# An antibody Fv against the RelE toxin

The binding site on the addiction module toxin RelE from Candidatus Sungbacteria posed a mixed chemical problem. Exposed hydrophobic side chains lay near an arginine on its strands, while its helices presented both acidic and basic groups. A binder had to cover the nonpolar surface without burying charges that lacked partners.

Target sequence: MNSNGNWRISITEGARKSIKRLPRHDRERVERAIDEMEKDPFRGDVVNLKGEEDTWRRRVGSYRLLFKVLSKERAIFVREVKRRTSSTY

Starting Fv: VH: QVQLQQSGAELAKPGASVNLSCKASGYTFTRYEMHWVKQRPGQGLEWIGYINLNNGNTSYNQQFKDKATLTADKSSSTAYMQLSRLTYEDSSVYYCARRYKYYIVINPDENVWGTGTTVTVSS VL: DVLMTQIPLSLPVSLGDQASISCRSSQNLDYEIIIGYLEWYLQKPGQSPKLLIYKLSDRASGVPDRFSGSGSGTDFTLKISRVEAEDLGVYYCFQSLFILLTFGSGTKLEIK

Here is the predicted structure of the unmutated complex.
Amino acid sequence: MNSNGNWRISITEGARKSIKRLPRHDRERVERAIDEMEKDPFRGDVVNLKGEEDTWRRRVGSYRLLFKVLSKERAIFVREVKRRTSSTY
Amino acid sequence: QVQLQQSGAELAKPGASVNLSCKASGYTFTRYEMHWVKQRPGQGLEWIGYINLNNGNTSYNQQFKDKATLTADKSSSTAYMQLSRLTYEDSSVYYCARRYKYYIVINPDENVWGTGTTVTVSS
Amino acid sequence: DVLMTQIPLSLPVSLGDQASISCRSSQNLDYEIIIGYLEWYLQKPGQSPKLLIYKLSDRASGVPDRFSGSGSGTDFTLKISRVEAEDLGVYYCFQSLFILLTFGSGTKLEIK
Repeated sequence: MNSNGNWRISITEGARKSIKRLPRHDRERVERAIDEMEKDPFRGDVVNLKGEEDTWRRRVGSYRLLFKVLSKERAIFVREVKRRTSSTY
Repeated sequence: QVQLQQSGAELAKPGASVNLSCKASGYTFTRYEMHWVKQRPGQGLEWIGYINLNNGNTSYNQQFKDKATLTADKSSSTAYMQLSRLTYEDSSVYYCARRYKYYIVINPDENVWGTGTTVTVSS
Repeated sequence: DVLMTQIPLSLPVSLGDQASISCRSSQNLDYEIIIGYLEWYLQKPGQSPKLLIYKLSDRASGVPDRFSGSGSGTDFTLKISRVEAEDLGVYYCFQSLFILLTFGSGTKLEIK
């Protein structure tokens, strides 16, 4: 993918606040993952959410990123950053 | 206190190259993008491109992709733009502008512009 | 590519007048989770541009409340309720939502 294949990334206010509250190591890991999405939002541990064509989930360690992809606009919106909860009690 | 210090005026001949610099002072360089903007005398603003100051990723306006090359040096907190194969149409003021990465604006005081570097191309 | 069209290109006013500057984008700038990737800048003669409005309607630090931004979709407006001499210059709208960031063509606010 050449430089013309880059994506414009934006982060919602809610996602930004969640990232800011993360411990430093986790915050840096999440921020690095977001930087990598500039070139390819679909590389790595990524799945399309069932029933939503433009919404995706990326796993980053014990966190997941929900993001929306607008292919015509070359834009990505990171909607949420949440800790993975494997609810096994 | 955040400042963007741009390099001094450049006088160049057609066909030459120039390297413009934009040095950030103050706090954390890698949380930002550095954008570059062209303004011909009496004309409007043209966005050239930006560089992600953390990882070096660049994005260019198509009209400038063969004209401008953006780089950055984290150790000196300096962003650079090289303009190549200069023509008379490249005579302009060139601004650098820092913007917080991935956000339109979180704190507008952190989105700052340099004072501009005038490039004059003449034979 | 997103085109940003400003109207008018020149806006002569008397001091104390209201002024209204329009910016129209070729693509929708509103999305359900993120709204207002539109910014307004003022460039005074001999100076670099200065941010006035971000997130469609939020005033930057130190910007007087006589400046207001509004709009949605493709149509956006900057209003100045009482023009003062320090408001003269060229106004630009700017979108940073898409990969090709773009400025409007500019509107020169000047004395009649």

All structures and changes in binding were predicted computationally, not measured. Binder residues are marked HC (heavy chain) or LC (light chain) and numbered sequentially along each chain; unmarked residues belong to the target. Each mutant was made from and compared with the working design, the best one at that point.

## The heavy-chain loops and CDR-L3

HC Y103L with LC F98K lowered predicted affinity and was dropped. The CDR-H3 tyrosine had only grazed I11 and R16, whereas leucine lay along R8, I9 and S10 and formed backbone hydrogen bonds to that strand. However, HC Y102 lost its backbone bond to I11, and the CDR-L3 lysine gave up the phenylalanine's packing against E73. These losses may have outweighed the gains.

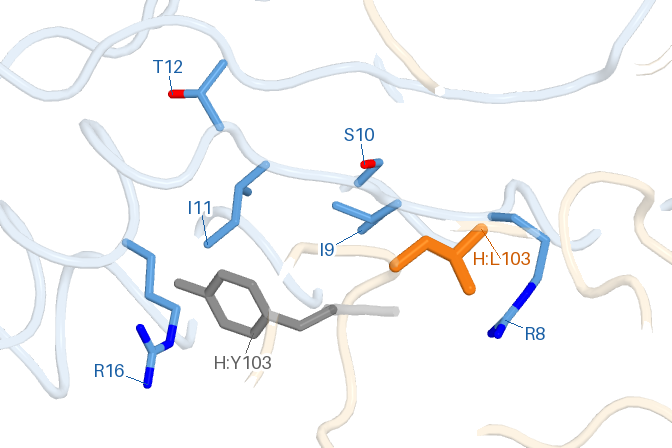
HC Y103L beside R8, I9, S10, I11 and R16, with the old side chain in gray, the new one in orange and target residues in blue. These views use one predicted model apiece and draw its polar contacts as dashes; the text counts only contacts that most of the models share.

With HC R31K/K101R, the binder was predicted to hold the target about as tightly, so the working design stood. The CDR-H1 lysine no longer placed a positive charge near R27, and the CDR-H3 arginine preserved the salt bridge to D35. Both substitutions conserved charge, consistent with the neutral result.

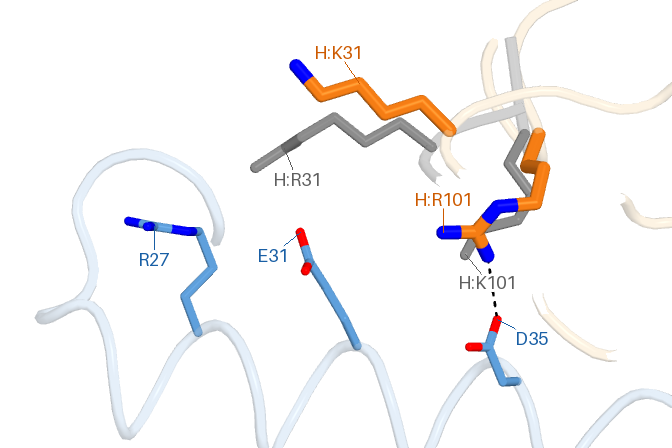
HC R31K/K101R with R27, E31 and D35.

Pairing HC Y103R with LC I99K weakened the modelled interaction, and neither was kept. Arginine replaced a loosely engaged tyrosine and pressed against R8. Lysine exchanged the isoleucine's packing on N6, W7 and R8 for contact with N4, and came close to R74. Each substitution thus brought positive charges together, a plausible cost.

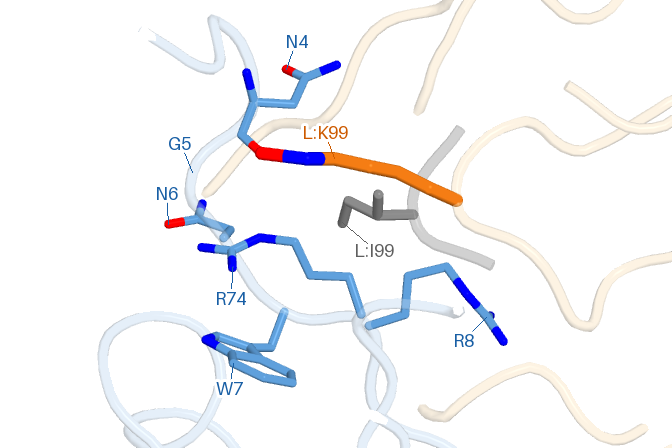
LC I99K with N4, N6, W7, R8 and R74.

LC F98N/L101W lowered predicted affinity sharply and was discarded. Asparagine scarcely reached E73, where phenylalanine had packed, and tryptophan found no stable contact in place of the leucine's contact with R8. LC L97 also came off F77, suggesting a wider disturbance of CDR-L3.

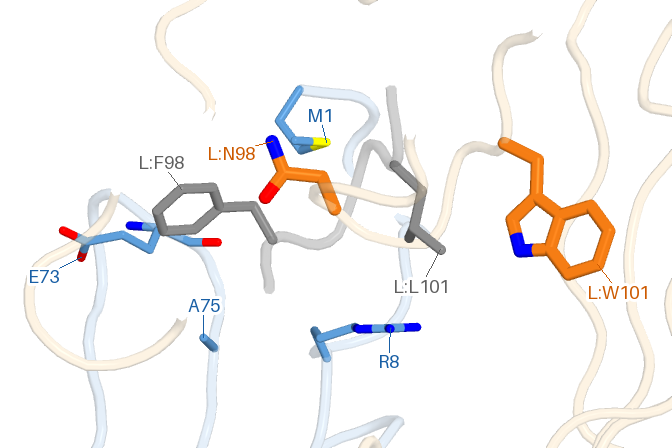
LC F98N/L101W with R8, E73 and A75.

With LC L97R/I99P, the binder was expected to bind less tightly, and the pair was set aside. Arginine traded the leucine's hydrophobic contact with F77 for a salt bridge to E73, while proline lost the isoleucine's hold on N6, W7 and R8. The new charge pair apparently could not repay the lost packing.

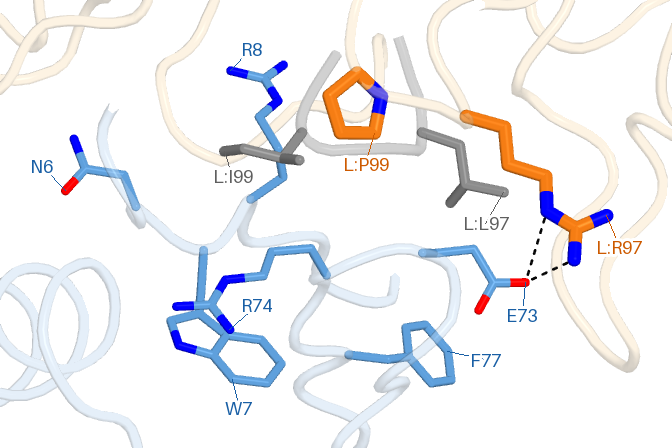
LC L97R/I99P with N6, W7, R8, E73 and F77.

LC L97M left the computed interaction essentially unchanged and was not adopted. Methionine rested against F77 as leucine had, suggesting that either nonpolar side chain could cover the ring.

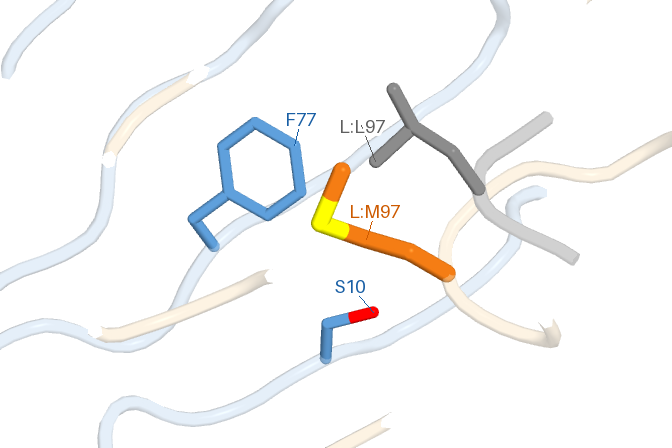
LC L97M with S10 and F77.

## CDR-H3 and the light-chain loops

HC Y102W/I104V raised predicted affinity and became the working design. Tyrosine had packed against I9, I11, I34, D35 and E38, hydrogen bonding to both acids. Tryptophan lost those bonds and the E38 contact, but kept the other packing and the backbone bond to I11, and reached E31. Its larger ring may have better filled the space between strand and helix. Neither residue at HC position 104 made steady target contact, although an indirect contribution could not be excluded. Contacts also appeared at the target's N terminus.

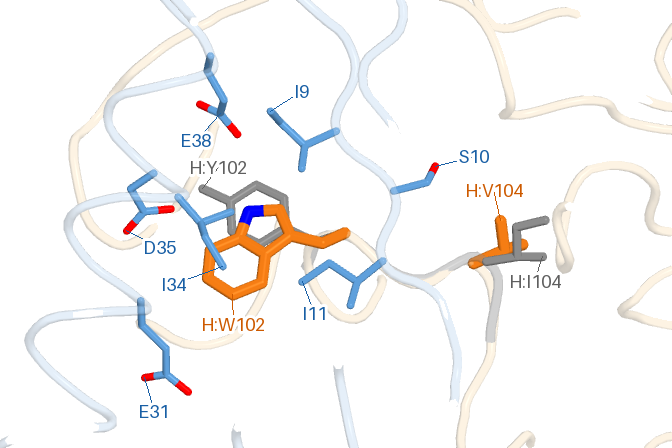
HC Y102W/I104V with I9, I11, E31, I34, D35 and E38.

With LC I34L/F98Y, modelled binding was weaker, and the pair was dropped. The CDR-L1 leucine retained F77 and added L70, while tyrosine met E73 as phenylalanine had. These local contacts did not explain the decline, though elsewhere HC Y50 lost a hydrogen bond to R8.

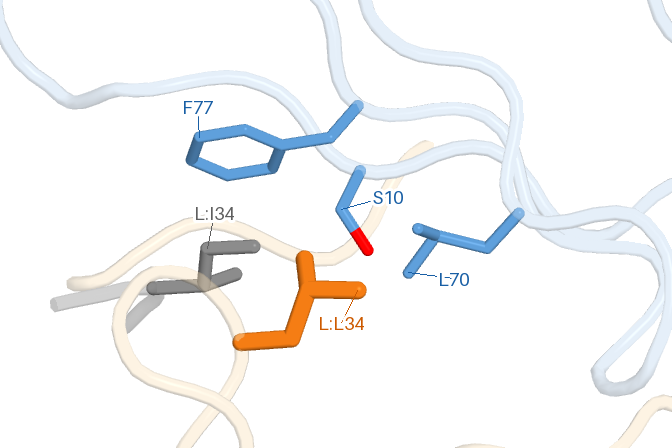
LC I34L with S10, L70 and F77.

LC I33E/I99L strengthened the predicted interaction and was carried forward. LC I33 had no steady contact in the working design, whereas glutamate packed against T12, and neighboring LC I34 gained I11 and T12. The CDR-L3 leucine kept N6 and R8 but released N2, W7 and R74. The glutamate formed no salt bridge, so better seating of CDR-L1 was one possible explanation; neither substitution was tested alone.

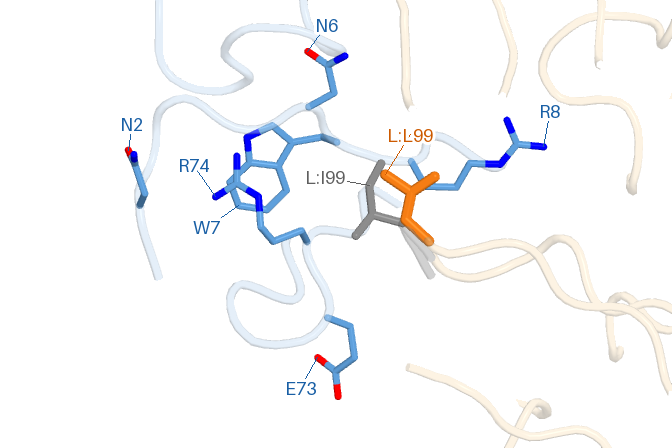
LC I99L with N2, N6, W7, R8 and R74.

## CDR-H2 and the surroundings of R8

HC N52Y kept predicted affinity about level and was not retained. Asparagine had hydrogen bonded to D35 and E38, whereas tyrosine bonded and packed only with D35. HC K101 switched its salt bridge from D35 to E38, so the acids seemed to exchange partners without net benefit.

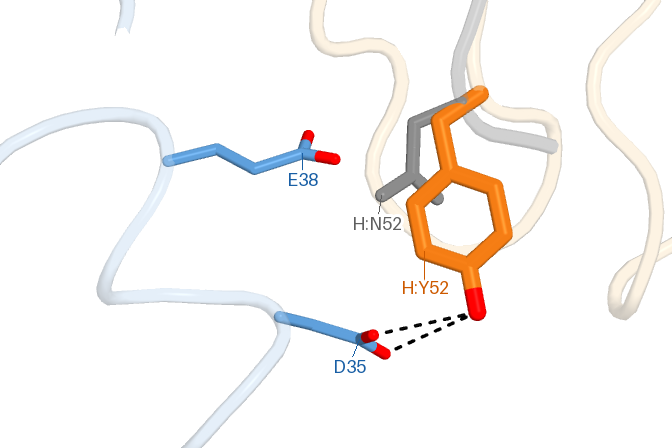
HC N52Y with D35 and E38.

With HC Y50F and LC Y31L, the binder was predicted to bind less tightly, and the working design stood. Phenylalanine lacked the tyrosine's hydroxyl and lost its hydrogen bond to R8. The CDR-L1 leucine still covered L70 and F77, but LC E33 left T12. Either substitution could have been responsible.

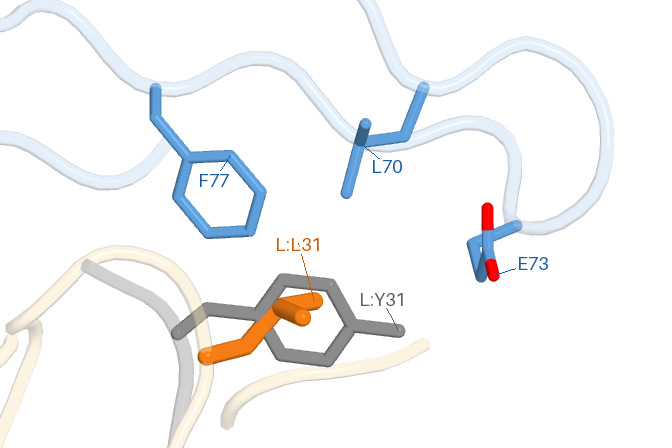
LC Y31L with L70, E73 and F77.

LC L101Y weakened the computed interaction and was rejected. Tyrosine preserved the leucine's packing against R8 and added a hydrogen bond to it. However, HC Y50 lost its own bond to R8, and HC N57 and HC S59 lost theirs to N6. Together with the earlier tryptophan mutant, this suggested that a large ring fitted poorly here.

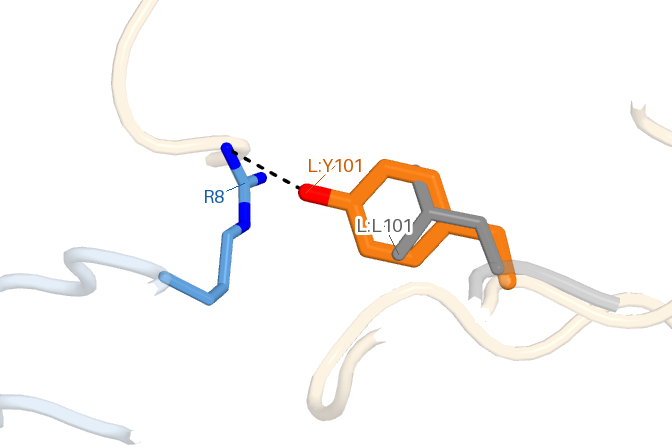
LC L101Y with R8.

HC N54R raised predicted affinity and entered the working design. The asparagine's hydrogen bond to D35 became a salt bridge, and the longer side chain packed against R32 and D35. Pairing with the acid probably outweighed any repulsion from R32. HC N55 also gained a bond to the D35 backbone, while HC Y100 and HC W102 formed bonds to R16, so part of the benefit may have arisen in CDR-H3.

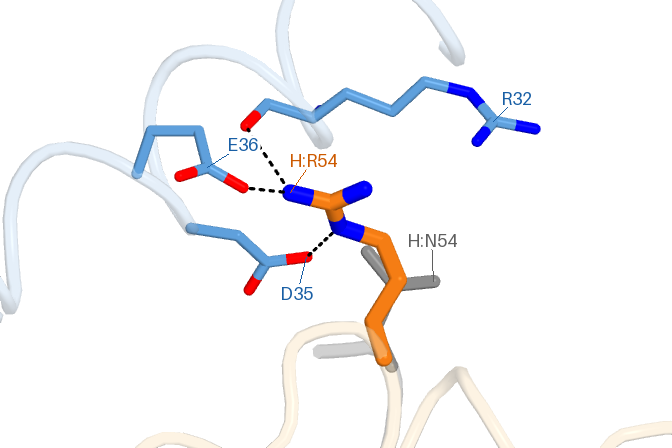
HC N54R with R32, D35 and E36.

With HC N55S, expected binding was about the same, and asparagine was kept. The shorter serine lost the bond to the D35 backbone and only brushed D35, E36 and E38, implying that this bond contributed little.

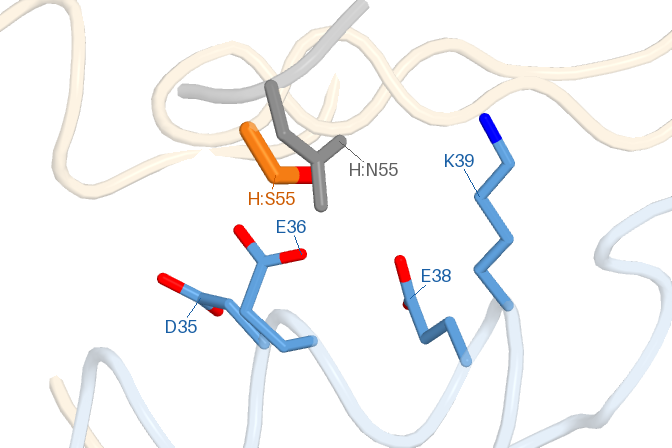
HC N55S with D35, E36, E38 and K39.

HC Y50D/R54A weakened the modelled interaction and was not kept. Aspartate formed a salt bridge to R8, but sacrificed the tyrosine's packing there and its hydrogen bond to E38. Alanine removed the arginine's salt bridge to D35 and its packing against R32. The new ion pair apparently did not offset these combined losses.

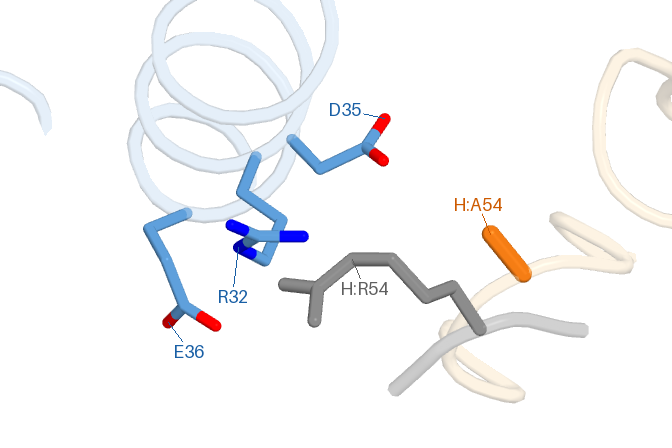
HC R54A with R32, D35 and E36.

## The whole interface

The best design carried HC N54R/Y102W/I104V and LC I33E/I99L. It was predicted to bind far better than the starting Fv, and its interface was modelled with confidence.

Final Fv: VH: QVQLQQSGAELAKPGASVNLSCKASGYTFTRYEMHWVKQRPGQGLEWIGYINLRNGNTSYNQQFKDKATLTADKSSSTAYMQLSRLTYEDSSVYYCARRYKWYVVINPDENVWGTGTTVTVSS VL: DVLMTQIPLSLPVSLGDQASISCRSSQNLDYEEIIGYLEWYLQKPGQSPKLLIYKLSDRASGVPDRFSGSGSGTDFTLKISRVEAEDLGVYYCFQSLFLLLTFGSGTKLEIK

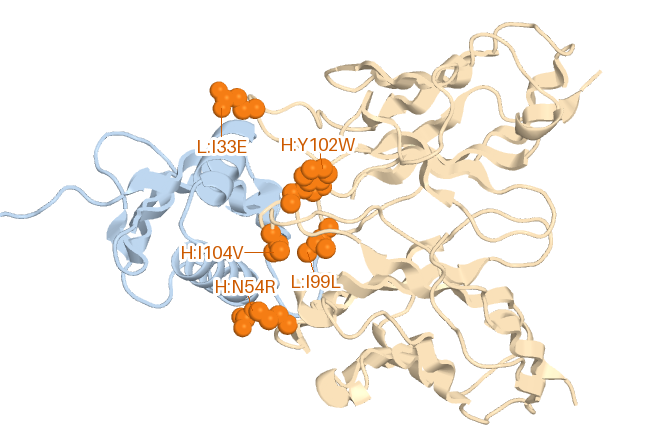
The final complex, with the target in pale blue, the binder in pale orange and side chains that differ from the start as orange spheres.

Around R8, the predictions favored an acid at HC E33, a hydrogen-bonding ring at HC Y50 and aliphatic side chains at LC L99 and LC L101. At D35 they favored positive partners, HC R54 and HC K101, with CDR-H2 asparagines bonding to nearby E38. HC N54R was the only predicted gain traced to a single substitution.

The L70 and F77 patch favored nonpolar cover, supplied by LC Y31, LC I34, LC L97 and LC F98, while LC E33 lay against T12. Large aromatic residues suited CDR-H3, although their placement was less certain: in the final model HC W102 lay against R16, and HC Y103 had taken over the contacts with I9, I34 and D35.

The predictions disfavored large rings at LC position 101. On the weaker evidence of paired substitutions, they also disfavored added positive charge near R8 or R74, lysine or proline at LC position 99, and replacement of LC F98, HC Y50 or HC Y103. Overall, they favored new salt bridges and hydrogen bonds only where the surrounding contacts were largely preserved.